Refining a minibinder against a Rieske domain-containing protein

The target was a Rieske domain-containing protein from Sphingobacteriaceae, possibly a single domain of it: MKKLIFSLFAIFCFINLSCSKDDIDRVPDVPVNYSASLSFQLPKLNQTGGVEVVNNASVGVAGLVLYNSGNGILAYDRCSTVNPIQRNPVFQINQTPLVEDKVSGAYFNLSDGSASKAPATRPLKQYSVSINGDLLTVIN

The starting design was a 64-residue minibinder: DDDDEEIERLITRLINIVQRLIAKADGGLKRRYQRLFNFLISLFAYYHERYERRRRRRRRYQHQ

Here is the predicted structure of the unmutated complex.
Amino acid sequence: MKKLIFSLFAIFCFINLSCSKDDIDRVPDVPVNYSASLSFQLPKLNQTGGVEVVNNASVGVAGLVLYNSGNGILAYDRCSTVNPIQRNPVFQINQTPLVEDKVSGAYFNLSDGSASKAPATRPLKQYSVSINGDLLTVIN
Amino acid sequence: DDDDEEIERLITRLINIVQRLIAKADGGLKRRYQRLFNFLISLFAYYHERYERRRRRRRRYQHQ
Repeated sequence: MKKLIFSLFAIFCFINLSCSKDDIDRVPDVPVNYSASLSFQLPKLNQTGGVEVVNNASVGVAGLVLYNSGNGILAYDRCSTVNPIQRNPVFQINQTPLVEDKVSGAYFNLSDGSASKAPATRPLKQYSVSINGDLLTVIN
Repeated sequence: DDDDEEIERLITRLINIVQRLIAKADGGLKRRYQRLFNFLISLFAYYHERYERRRRRRRRYQHQ
């Protein structure tokens, strides 16, 4: 009887922990289909370390941050992963690959999207990028 | 102060140099440059936060 009660309690706790956090603590998965000219619209991405911001809340959850890693162009949703329901955008810190959620004070590193300073624990949401000639396309 | 700003600018220049080295490097050398890059990012974050704390203290003093 005691082992059965512990087993039921463990299952109940496991189920509750799994369900409630995923829906409100995550940047939602939305369709993304953004295209732009690298030479005309996104000229900073032609330089290693270049950052371009798509400040359009209709693209992704809170816009896009695009980054030339030197090994390809990476695309992230601009939405901070701290309290993502608030859709707080991130901002580049000076000319570095760090971006900041100015509401929470969290930092993220654009080289891999990783959380670099509390309270952030999850990386930025990353999208697929394709380049055909001068055309960059970001798809989710 | 002026010294903290100079340190941030130096670290930013080093970050940019190491990014170019990563783009050209392969294998184990690339991984070593990536480690250096992450260290420089952490170092920048430390001095930037130190500058921001100092700026916030000056604003509180001016409002008293």

The site combined a loop of the target, running from I93 to P97, with strand residues including Y67, L98, Y107 and K117. On the binder's first helix, I15 rested on target P97 and Q19 hydrogen-bonded to target Y67. On its second helix, F37, I41, F44 and H48 covered the target's I93 to L98 stretch, A45 met target Y107, and E49 formed a salt bridge with target K117. All structures and binding effects here were computed, and only experiments could confirm them.

Trial 1 applied F44->I/E49->D to the starting design and was predicted to stabilize the complex greatly. Binder F44 had lain against target I93, T96 and L98, whereas the smaller isoleucine only grazed N94, T96 and L98. Binder D49 kept the salt bridge to target K117, pressed against that lysine, and added a backbone hydrogen bond with target Y107. Elsewhere, binder E8 gained a hydrogen bond to target N94. Two shorter side chains may have let the helices settle more favorably, though neither was tested alone. This became the running best.

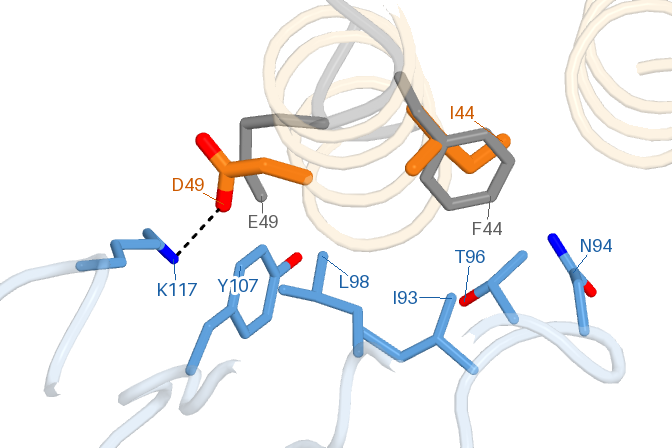
F44->I/E49->D near target I93, T96, L98, Y107 and K117, with old side chains in gray, new ones in orange and target residues in blue. Dashes in these pictures mark polar contacts in a single prediction; the description keeps to bonds found in a majority of the models.

In trial 2, Q19->G/R56->L was predicted to be strongly deleterious, and the variant could not be placed reliably on the target. Binder Q19 had touched target T48 and hydrogen-bonded to Y67, while binder R56 had only brushed target K102. Glycine has no side chain to make that bond and tends to weaken helices, making it the likelier cause.

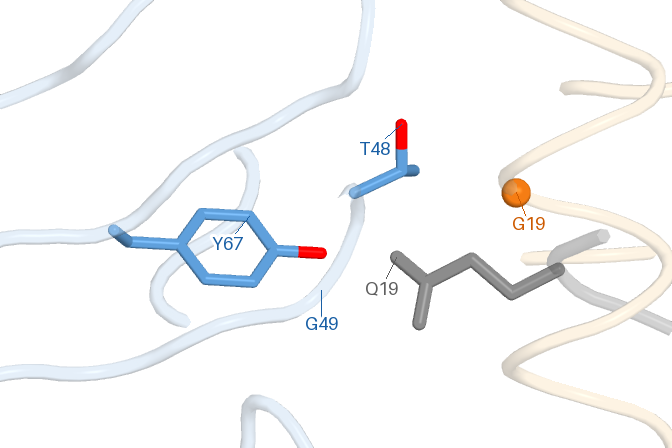
Q19->G beside target T48, G49 and Y67.

Trial 3 introduced I41->L/E52->Y/R56->K, which was predicted to destabilize the complex. Binder L41 met target P97 and L98 just as isoleucine had. Binder position 52 traded a faint contact with target E100 for one with K102, and position 56 lost its own light touch on K102. These small shifts did not explain the decline.

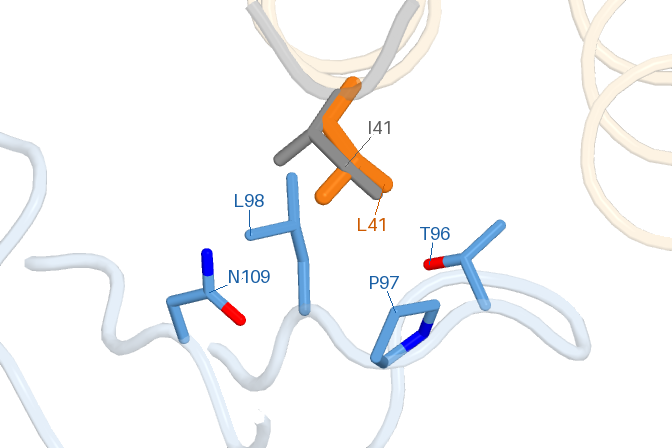
I41->L among target T96, P97, L98 and N109.

For A45->Y/H48->A/R56->T in trial 4, the prediction was a large destabilization, with no dependable binding geometry. Binder A45 had sat against target Y107, where a tyrosine may not have had room. Binder H48 had contacted target I93 and Y107 and hydrogen-bonded to E100, a reach that alanine lacks. Either replacement could have outweighed the change at the peripheral binder position 56.

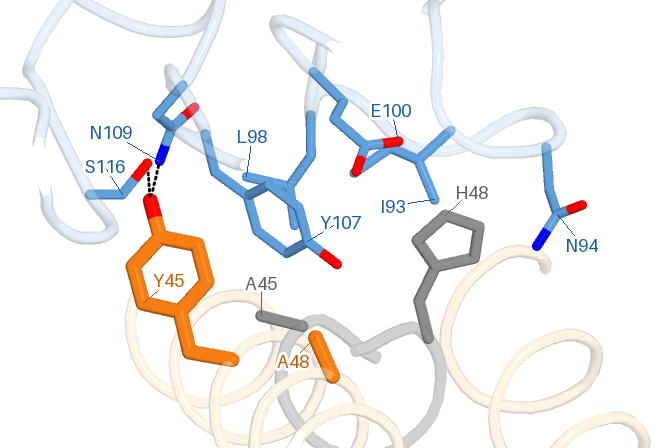
A45->Y/H48->A with target I93, L98, E100 and Y107.

Trial 5 tested Q19->E/S42->R, a pair predicted to be beneficial. Binder E19 kept the hydrogen bond to target Y67 and now lay against that residue instead of T48. A carboxylate is a good acceptor for a tyrosine hydroxyl, which may have helped. Binder position 42 made no lasting contact before or after, although an indirect effect remained possible. Binder A23 reached target G70 and binder K30 bonded to target N71, while binder H48 lost its bond to target E100. The variant took over as the running best.

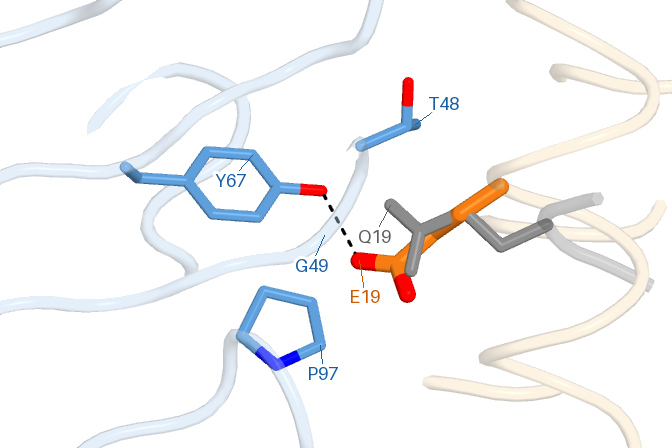
Q19->E next to target T48, G49, Y67 and P97.

With T12->Q/A23->T/I41->T, trial 6 was predicted to destabilize the complex severely. Binder position 12 still met target Q95 and T96, and position 23 still met target G70. Binder I41, however, had rested on target P97 and N109, and threonine offered only a hydrogen bond to N109. That bond was plausibly a poor exchange for nonpolar contact in the middle of the interface.

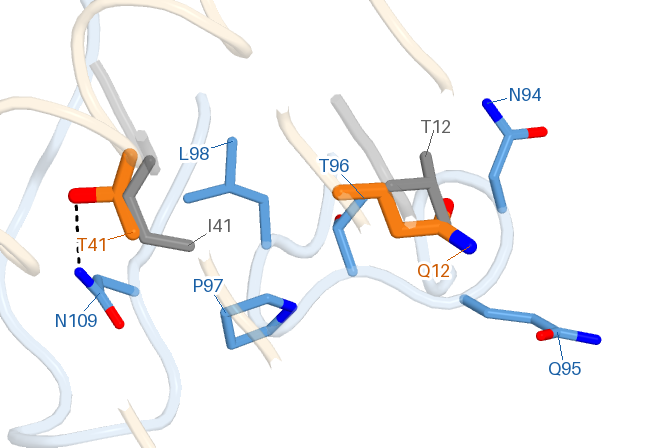
T12->Q/I41->T along target Q95, T96, P97, L98 and N109.

Trial 7 combined E19->L/I22->Y/D49->T and was predicted to be deleterious. Binder L19 could not hydrogen-bond to target Y67 and only skimmed its surroundings. Binder T49 kept the backbone bond with target Y107 and added another hydrogen bond to it, but gave up the salt bridge to K117. Binder Y22 turned a faint contact with target N71 into a hydrogen bond, while binder K30 lost its bond there. The new bonds apparently did not make up for losing two acidic anchors.

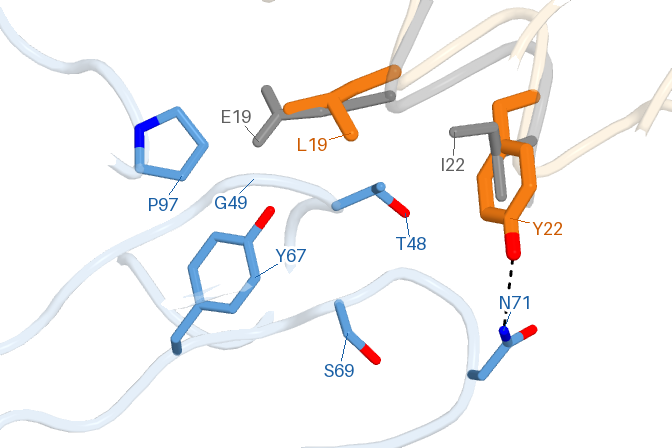
E19->L/I22->Y near target T48, Y67, N71 and P97.

In trial 8, F37->M/I41->L was predicted to be neutral, leaving the running best in place. Binder F37 had covered target P97 and S111, but methionine held no consistent contact. Binder L41 kept target P97 and exchanged N109 for L98. Binder H48 recovered its bond to target E100 as binder K30 lost its bond to target N71, so gains and losses may have cancelled.

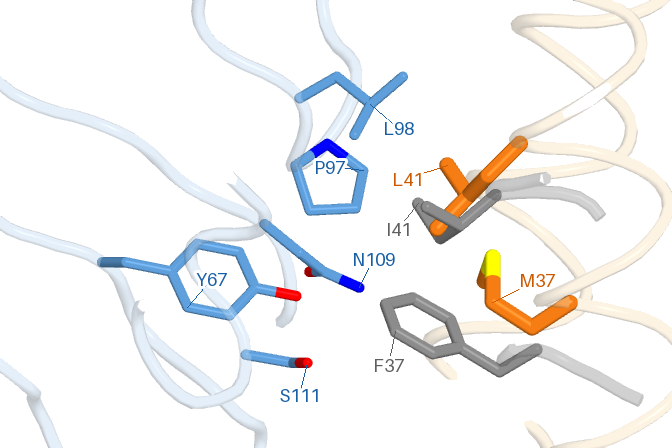
F37->M/I41->L around target P97, L98, N109 and S111.

Trial 9 made the replacements E8->H/I44->S, and a large destabilization was predicted. Binder H8 preserved the hydrogen bond to target N94, and binder S44 grazed target T96 and L98 much as isoleucine had. Binder K30 lost its bond to target N71, but that had also happened in the neutral trial 8. The contacts explained little, although serine is polar and less suited to a helix, and histidine removed a negative charge.

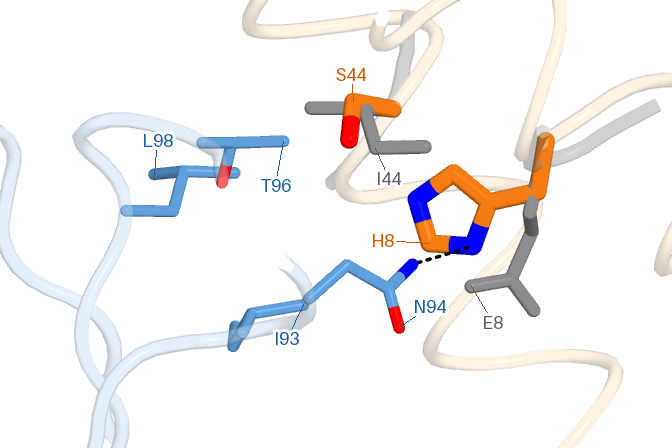
E8->H/I44->S by target I93, N94, T96 and L98.

N16->K/A45->I, in trial 10, had an essentially neutral predicted effect and was not kept. Binder N16 had just reached target Q95, whereas lysine hydrogen-bonded to the target backbone at G49 and Q95. Binder I45 added target L98 to the existing contact with Y107. Against this, binder I15 parted from target T96 and binder I41 from target N109. New contacts at the replaced positions did not guarantee a net gain.

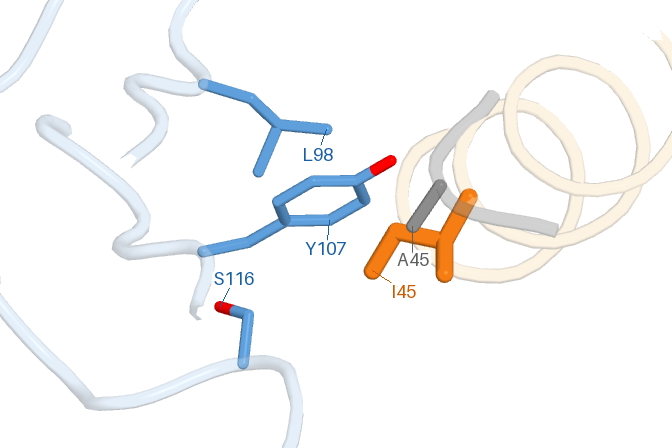
A45->I facing target L98, Y107 and S116.

Trial 11 paired F37->M/A45->I and was predicted to leave stability about unchanged, so the running best stood. Binder M37 again gave up target P97 and S111, and binder I45 again spanned target L98 and Y107. Binder E52 also came near target E100, a potentially repulsive pairing. Each replacement had now appeared in two neutral variants, suggesting some tolerance at both positions.

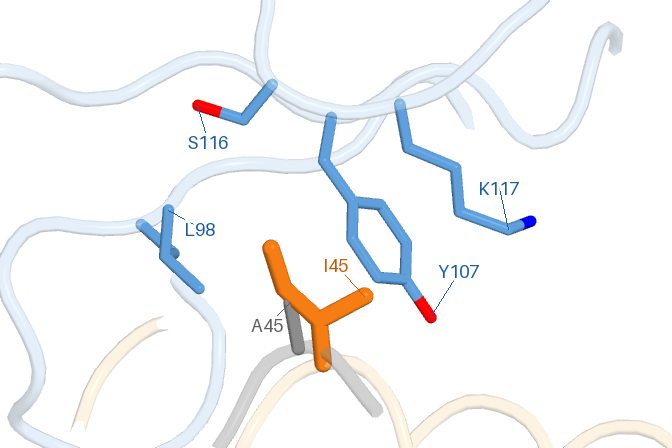
A45->I with target L98, Y107, S116 and K117.

In trial 12, I41->Y/A45->Y/H48->W was predicted to be highly deleterious, and no trustworthy arrangement of the complex emerged. The original binder residues had met target P97 and N109, Y107, and I93, respectively. Three bulky aromatics on successive turns of one helix probably overfilled a face that already lay close to the target.

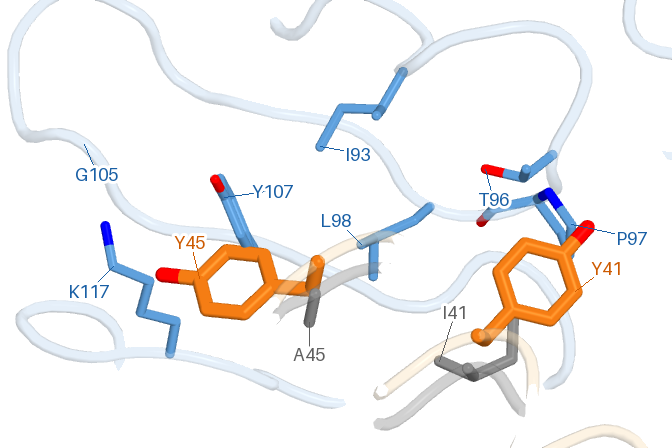
I41->Y/A45->Y, laid onto the earlier design's pose, near target P97, L98 and Y107.

Trial 13 brought in E19->H/K30->R, which was predicted to destabilize the complex markedly. Binder H19 retained the bond to target Y67, touched T48 and G49, and bonded to the G49 backbone. Binder R30 bonded to target N71 as lysine had. Binder A23 lost target G70 and binder I41 lost target N109, so the ring may have nudged the binder out of position. The lost negative charge was another possible cause.

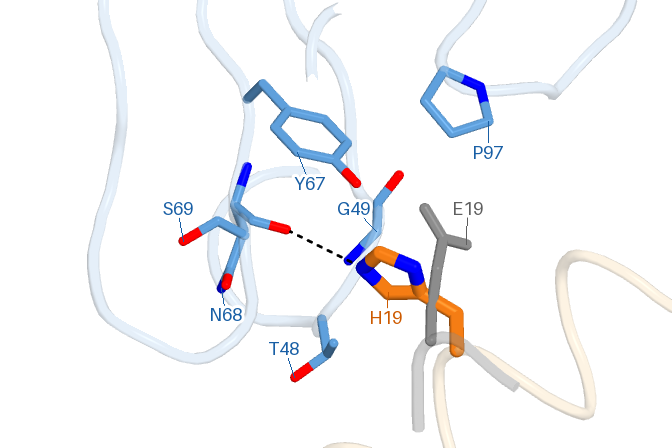
E19->H among target T48, G49, Y67 and P97.

The prediction for trial 14, F37->D/H48->F, was a steep loss of stability, and the binder's placement became uncertain. Aspartate put a charge where binder F37 had covered target P97 and S111. Phenylalanine removed the polar ring of binder H48, which had rested on target I93 and had bonded to E100 in some models. Either change could have been responsible.

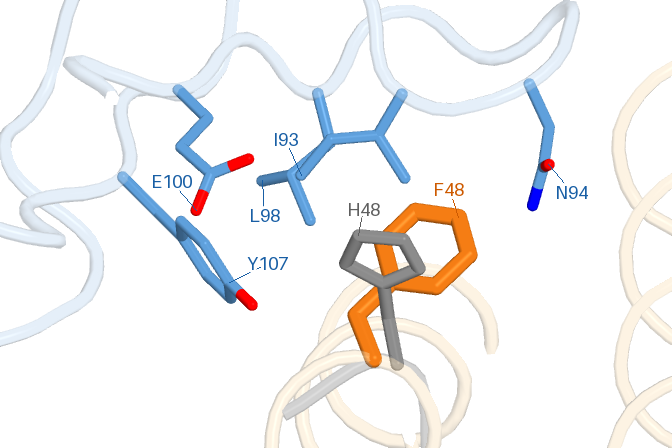
H48->F, laid onto the earlier design's pose, near target I93, E100 and Y107.

Trial 15 introduced I11->L/L29->A/K30->R and was predicted to stabilize the complex. Binder positions 11 and 29 made no regular contact with the target before or after, and binder R30 maintained the hydrogen bond to target N71. The gains lay elsewhere, as binder I41 settled on target L98 and binder I44 on target T96 and L98. The replacements may have adjusted how the two helices fitted together. The result also pointed to E19->H as the likelier liability in trial 13, which shared K30->R. This variant became the running best.

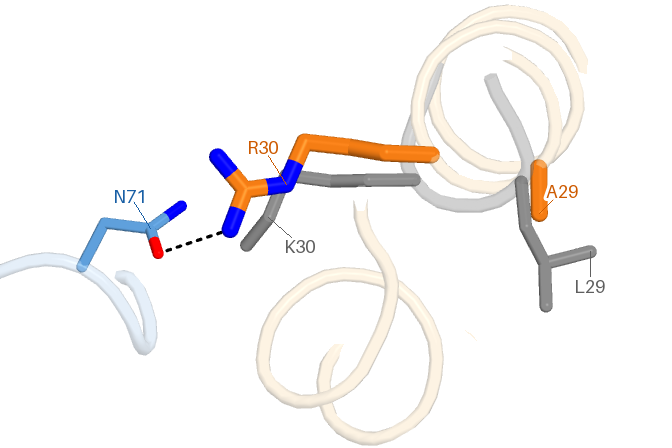
L29->A/K30->R near target N71.

In trial 16, D3->M/I41->L was predicted to be strongly deleterious. Binder position 3 stayed clear of the target, while binder L41 kept target L98 and N109 and added P97. The contacts did not account for the loss. Aspartate near the start of a helix often stabilizes it, so its removal may have mattered, as may leucine's different shape.

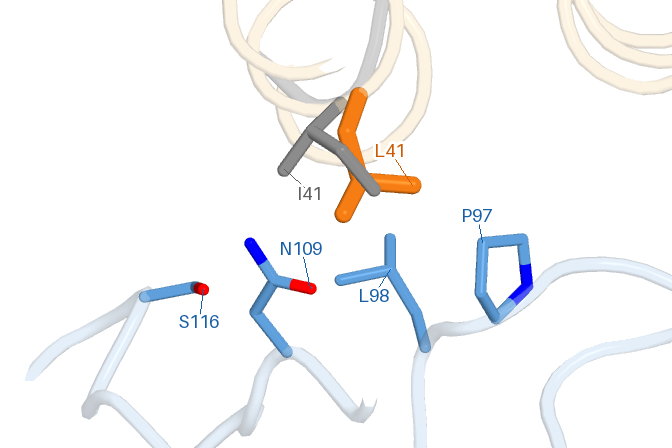
I41->L against target P97, L98, N109 and S116.

The best design overall came from trial 15 and carried I11->L/Q19->E/L29->A/K30->R/S42->R/F44->I/E49->D. Its interface was modelled with confidence, and it was predicted to form a much more stable complex than the starting design.

Its sequence was: DDDDEEIERLLTRLINIVERLIAKADGGARRRYQRLFNFLIRLIAYYHDRYERRRRRRRRYQHQ

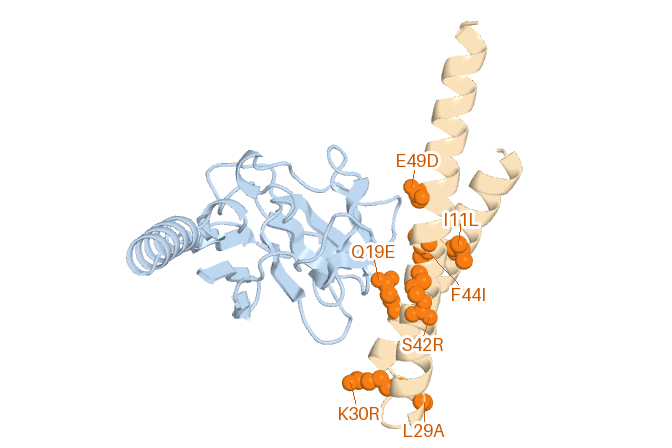
The whole final complex, with the target in pale blue, the binder in pale orange and side chains that differ from the start as orange spheres.

For this target, the predictions favored a nonpolar center of moderately sized side chains. Binder I15, F37, I41 and I44 covered target T96, P97 and L98, while binder A45 and H48 met target Y107 and I93. Methionine at binder position 37 and isoleucine at 45 appeared tolerable, but no variant with leucine at 41 improved. Around this center, the predictions favored polar anchors: binder E19 for target Y67, binder D49 for target K117 and Y107, binder E8 for target N94, and lysine or arginine at binder position 30 for target N71.

The predictions disfavored variants with tyrosine at binder position 41 or 45, polar or charged replacements at 37, 41 or 44, any tested replacement of H48, or glycine, leucine or histidine at 19. Because replacements always came in groups, these preferences remained inferences, and the favored design owed more to modest changes in shape and charge than to added bulk.